A leucine on a loop of the target, a DUF2255 family protein from Limosilactobacillus, drew contacts from several parts of a 71-residue helical minibinder. Charged residues surrounded it, and a nearby target helix offered more hydrophobic surface. All structures and effects described here were computed, and none was measured by experiment.

Target sequence: MRWAKKEIEQINTTQVIHNKPLNNDNTFFEERPIWVVAFTNRLFVRAELGIETKWYKKCIANGGVIDVLGQSYHVIYVPVTNPQTIKCVTQKYLDKYHWQLPIKLMISRNVENSTLELIKK

Starting binder sequence: MKLQTDEDLKKFIYEELVEAIKDRGVDPKTQAEIFFEVLKENIEEARKKGMSDEEIAELLRKNIKEALAVQ

That leucine, L49, met the binder's I21 in helix 1, R24 and V26 in the following loop, and Q31 and F35 in helix 2. Binder helices 2 and 3 lay against the target's L101, K104 and L105, while the binder's tail reached the stretch from R32 to W35. Mutations are always the binder's, and each candidate was built from, and compared with, the best design so far.

The first candidate, N63H+L68S, altered helix 3, where N63 rested on the target's L101 and L68 made no lasting target contact. Under these mutations, predicted binding was much worse, and no reliable complex emerged. Histidine may have fitted poorly, or serine may have weakened the binder's own hydrophobic packing.

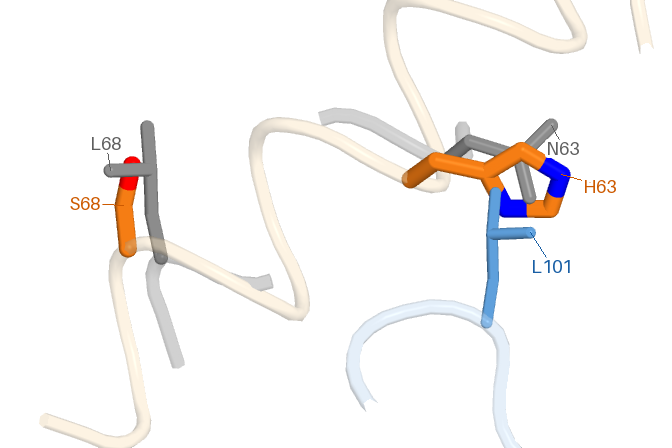
N63H+L68S near target L101, with old side chains in gray, new ones in orange and target residues in blue. These views use one predicted model apiece and draw its polar contacts as dashes; the text goes by what most predictions agree on, which may be fewer bonds.

In V26W+A67M, the valine had lain against the target's L49, E52 and T53, and the alanine had grazed E48, P102 and L105. The result was a much worse binder in the model, with no dependable placement. Both side chains grew, so crowding was plausible at either position.

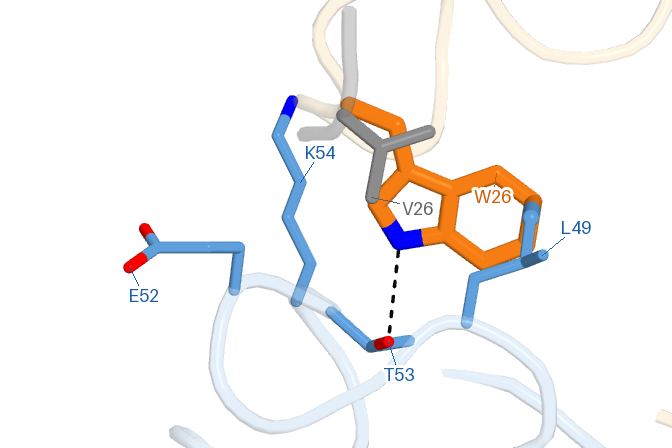
V26W with target L49, E52, T53 and K54.

L3V+R24E changed a leucine with no stable target contact and a loop arginine that touched L49, shared a backbone hydrogen bond with K54 and sat near the target's own positive R32. What the pair produced was tighter predicted binding, and it became the best design so far. E24 kept the arginine's contacts and formed a salt bridge with R32, although V26 lost touch with T53. Turning repulsion into attraction was the likely cause, since V3 also stayed off the interface, but neither mutation was tested alone.

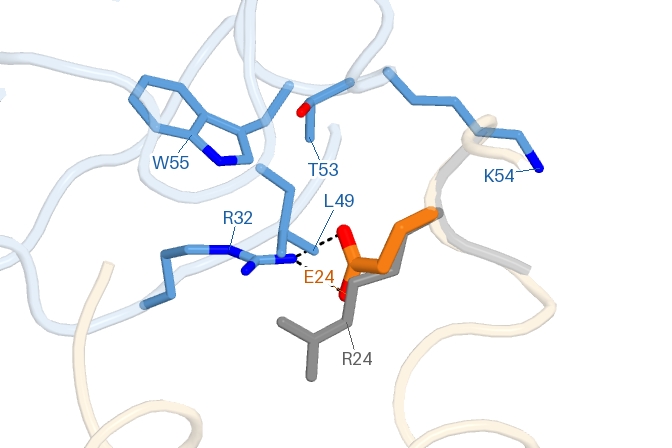
R24E with target R32, L49, T53, K54 and W55.

G25E+V38I replaced a loop glycine that brushed the target's E52 and K54, and a helix 2 valine that lay on K104 and L105. Under this combination, computed binding was far worse, and the binder's position became uncertain. The loop may have needed glycine's flexibility, or E52 may have repelled the new acid, though a share for isoleucine could not be excluded.

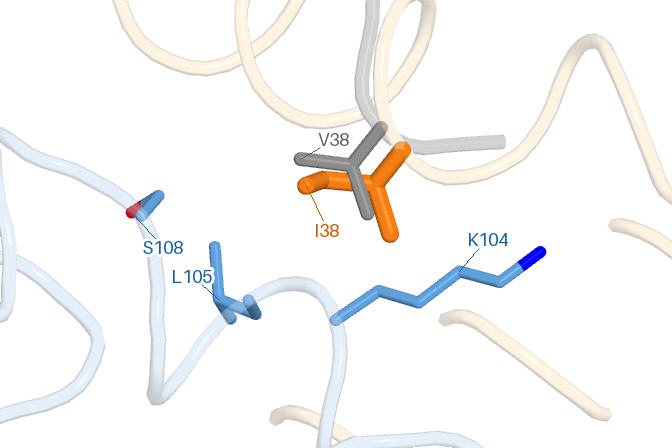
V38I with target K104, L105 and S108.

N63Q lengthened the amide resting on the target's L101. It brought essentially no change in predicted binding and was not kept. Q63 still met L101, while elsewhere V26 regained T53 and V70 lost the target's V16. The position apparently accepted either amide.

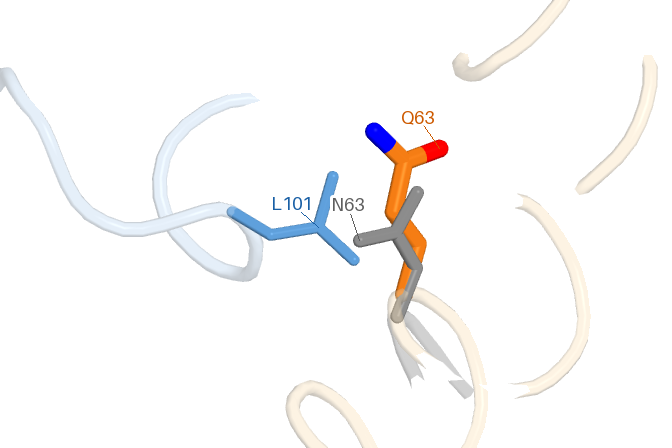
N63Q beside target L101.

Q71E put an acid at the binder's C-terminus, where glutamine now only skimmed the target's P33, I34, R46, A47, E48, W55 and M106. What it produced was much weaker modelled binding, without a credible bound arrangement. Because the two side chains are nearly the same shape, charge was the probable cause, perhaps through repulsion from E48.

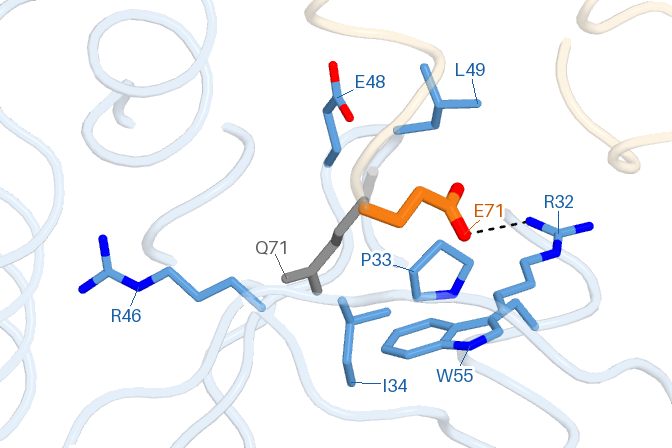
Q71E with target R32, P33, I34, R46, E48, L49 and W55.

In Q31D+E66D, the glutamine had pressed against the target's L49 and hydrogen-bonded to its backbone, while the glutamate had lightly touched L101 and P102. Under the two mutations, predicted binding was far worse, and the complex could not be modelled with confidence. Aspartate is shorter than glutamine and lacks its hydrogen-bond donor, which might have mattered at L49. It is also a poor helix former, a possible cost at both positions.

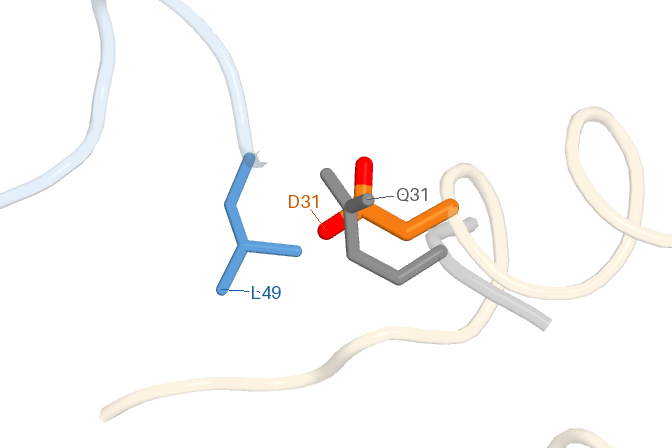
Q31D beside target L49, with the variant laid onto the earlier design's pose.

E24F exchanged the glutamate that paired with the target's R32 and touched L49 and K54 for an aromatic ring. The model indicated a much worse binder. F24 lay against R32 and L49 and kept the backbone bond to K54, but the salt bridge was gone. This single mutation suggested that packing could not stand in for complementary charge here.

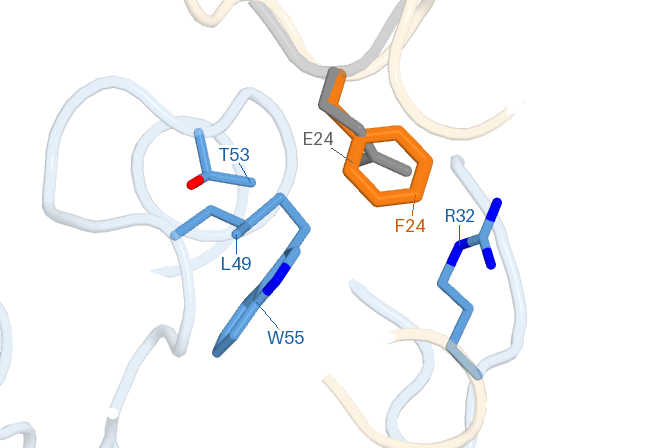
E24F with target R32, L49, T53 and W55.

N63H+A67E altered the asparagine on the target's L101 and the alanine at the edge of E48, P102 and L105. What it produced was far weaker predicted binding, with no trustworthy pose. An acid would be poorly suited to hydrophobic surface next to E48. However, both candidates containing H63 had fared badly, so histidine was also suspect.

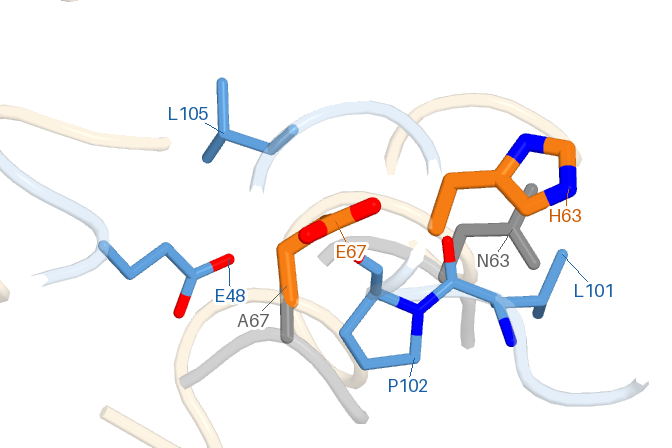
A67E+N63H with target E48, L101, P102 and L105.

V38I+A67L enlarged the valine on the target's K104 and L105 and that same lightly engaged alanine. Under this pair, predicted binding was better, and both mutations were carried forward. I38 kept the valine's partners and L67 settled against L101 and L105, although the binder's N42 lost its hydrogen bond to K104. Fuller hydrophobic coverage of the target helix probably explained the gain, which could not be divided between the two. The result also made G25E the likelier cause of the earlier loss with G25E+V38I.

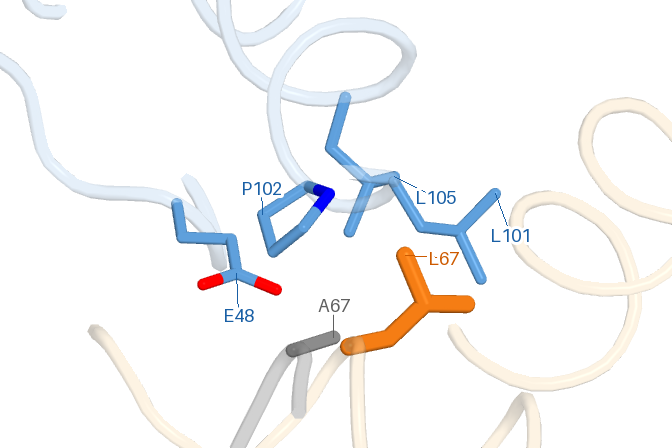
A67L with target E48, L101, P102 and L105.

E24N+I38T placed neutral polar residues at the salt bridge to the target's R32 and at the contact with K104 and L105. This gave a far worse binder by prediction. N24 retained L49 and K54 but lost the bridge. T38 kept its partners and reached S108, and the binder's I34 and L39 gained contacts, while L67 left L101 and Q71 lost a hydrogen bond it had formed with R32. The added contacts apparently could not offset the missing charge, the more polar residue at 38, or both.

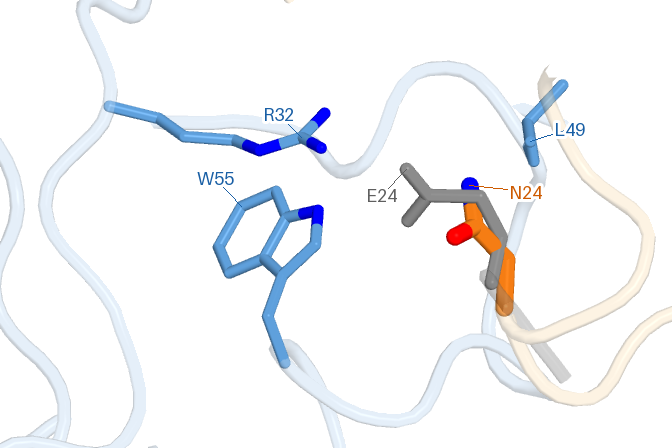
E24N with target R32, L49 and W55.

T30K+V70P changed a helix 2 threonine with no persistent target contact and a tail valine lying on the target's I34 and W35. What it produced was virtually unaltered binding in the model, and it was set aside. K30 stayed clear of the target, P70 met V16, P33 and W35, and Q71 lost its bond to R32. The tail seemed to have traded one set of contacts for a comparable one.

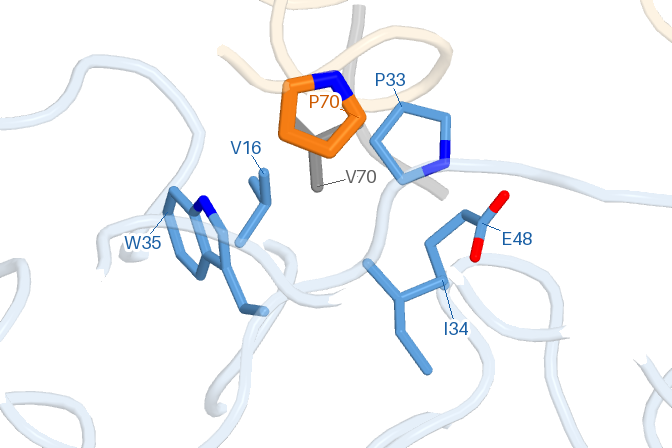
V70P with target V16, P33, I34, W35 and E48.

Q71I replaced the terminal glutamine, which at this stage hydrogen-bonded to the target's R32 and, backbone to backbone, to E48. Under Q71I, computed binding was better, making this the best design so far. I71 leaned on E48 and L49, and its backbone formed a hydrogen bond with W55, while Q31 lost its bond to the L49 backbone. Nonpolar packing beside L49 seemed to be worth more than the bonds given up, consistent with the poor showing of glutamate here.

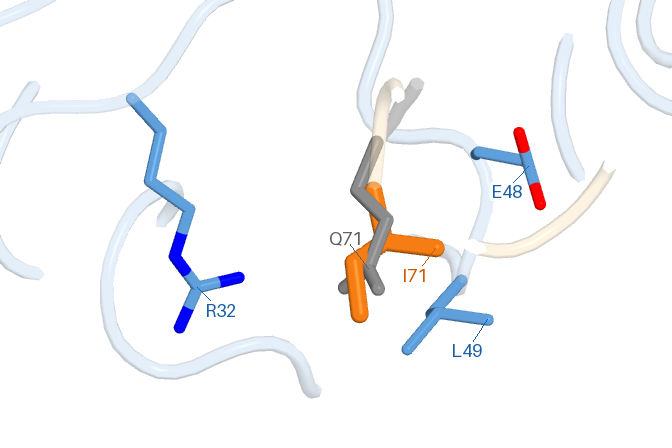
Q71I with target R32, E48 and L49.

In E24L+L39F, the glutamate had bridged to the target's R32, touched L49 and K54 and lain near the like-charged E30, and the helix 2 leucine had rested on L101. The prediction was a much worse binder. L24 kept only the backbone bond to K54, while F39 still met L101. Losing the salt bridge and the L49 contact probably outweighed any relief from E30, though the larger ring at 39 may have contributed.

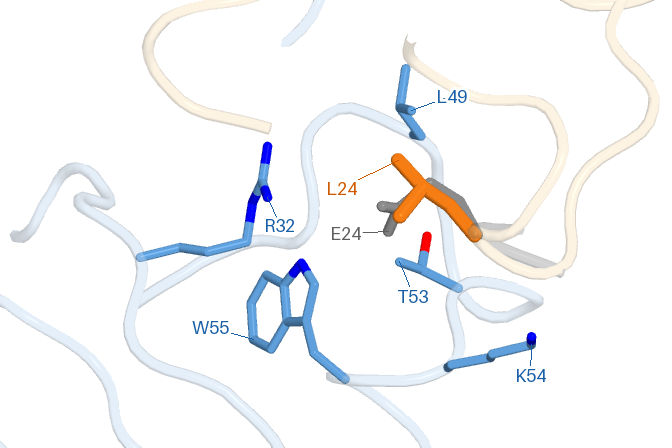
E24L with target R32, L49, T53, K54 and W55.

F35H+L67K altered the phenylalanine spanning the target's L49 and L105, and the leucine that by now covered L101, P102 and L105. What this produced was far weaker predicted binding, and no convincing complex formed in the model. Each mutation put a polar or charged group against hydrophobic surface, so either could have been responsible.

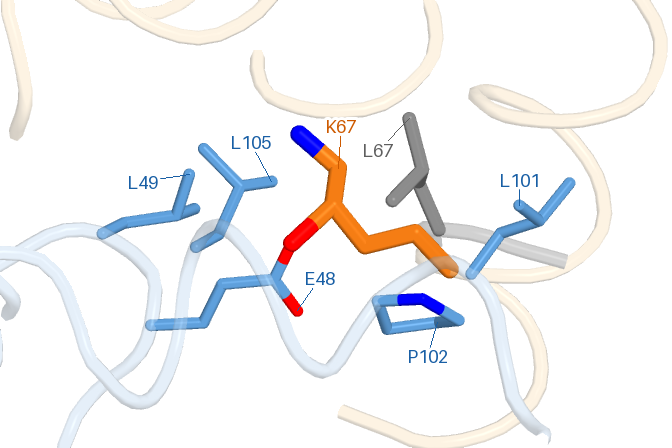
L67K with target E48, L49, L101, P102 and L105.

I34V trimmed a residue in binder helix 2 that only just reached the target's L105. Under I34V, predicted binding was practically unaffected, and isoleucine was retained. Valine made the same glancing contact, suggesting that the missing carbon had contributed little.

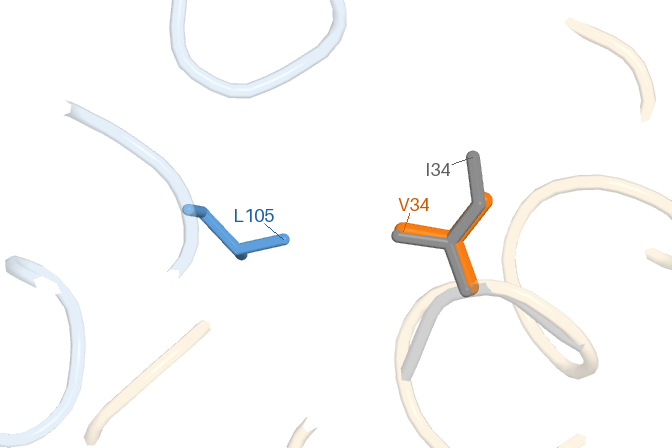
I34V near target L105.

D23Q+G25Y changed the loop aspartate whose backbone hydrogen-bonded to the target's K54, and the glycine that skirted E52 and K54. The outcome was a much worse binder in the computation, with no well-defined position on the target. As with G25E, a side chain at 25 may have distorted or crowded the loop, although removing the negative charge near K54 could also have hurt.

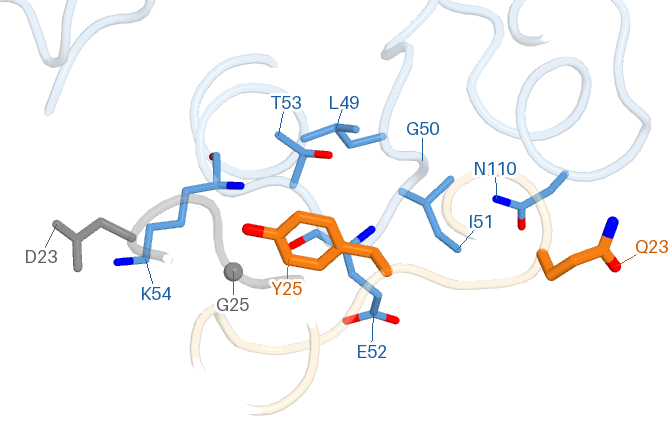
D23Q+G25Y with target L49, G50, I51, E52, T53, K54 and N110, the variant laid onto the earlier design's pose.

The best design overall carried L3V+R24E+V38I+A67L+Q71I. It was predicted to bind far better than the starting design, and its interface was modelled with confidence.

Final binder sequence: MKVQTDEDLKKFIYEELVEAIKDEGVDPKTQAEIFFEILKENIEEARKKGMSDEEIAELLRKNIKELLAVI

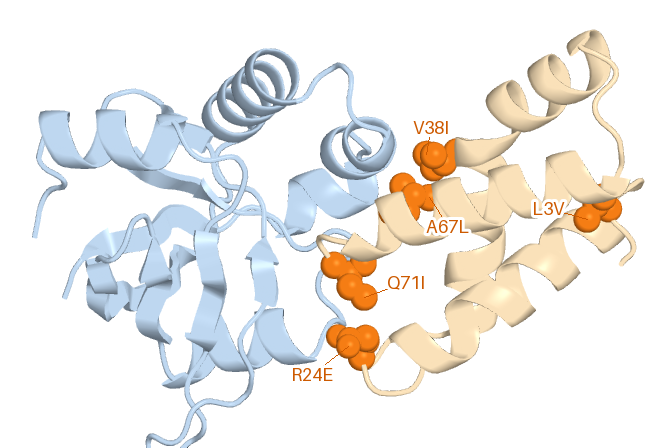
The final complex, with the target in pale blue, the binder in pale orange and side chains that differ from the start as orange spheres.

The predictions favored a binder that covered two hydrophobic areas of this target and answered one positive charge. The target's L49 was enclosed by binder I21, E24, V26, Q31, F35 and I71, with isoleucine preferred to glutamine at the terminus. The helix bearing the target's L101, P102, K104 and L105 suited the nonpolar side chains F35, I38, L39 and L67, with either amide at 63. The target's R32 called for glutamate at binder position 24, in a loop that kept G25 and the backbone bonds from D23 and E24 to K54. Binder positions 30, 34 and 70 tolerated the changes tried.

The clearest things to avoid, on these predictions, were giving up the acid at 24 and adding one at 71. Evidence from paired mutations, and therefore less certain, also argued against replacing G25, placing tryptophan at 26, aspartate at 31 or histidine at 63, and putting polar or charged side chains at 35, 38 or 67.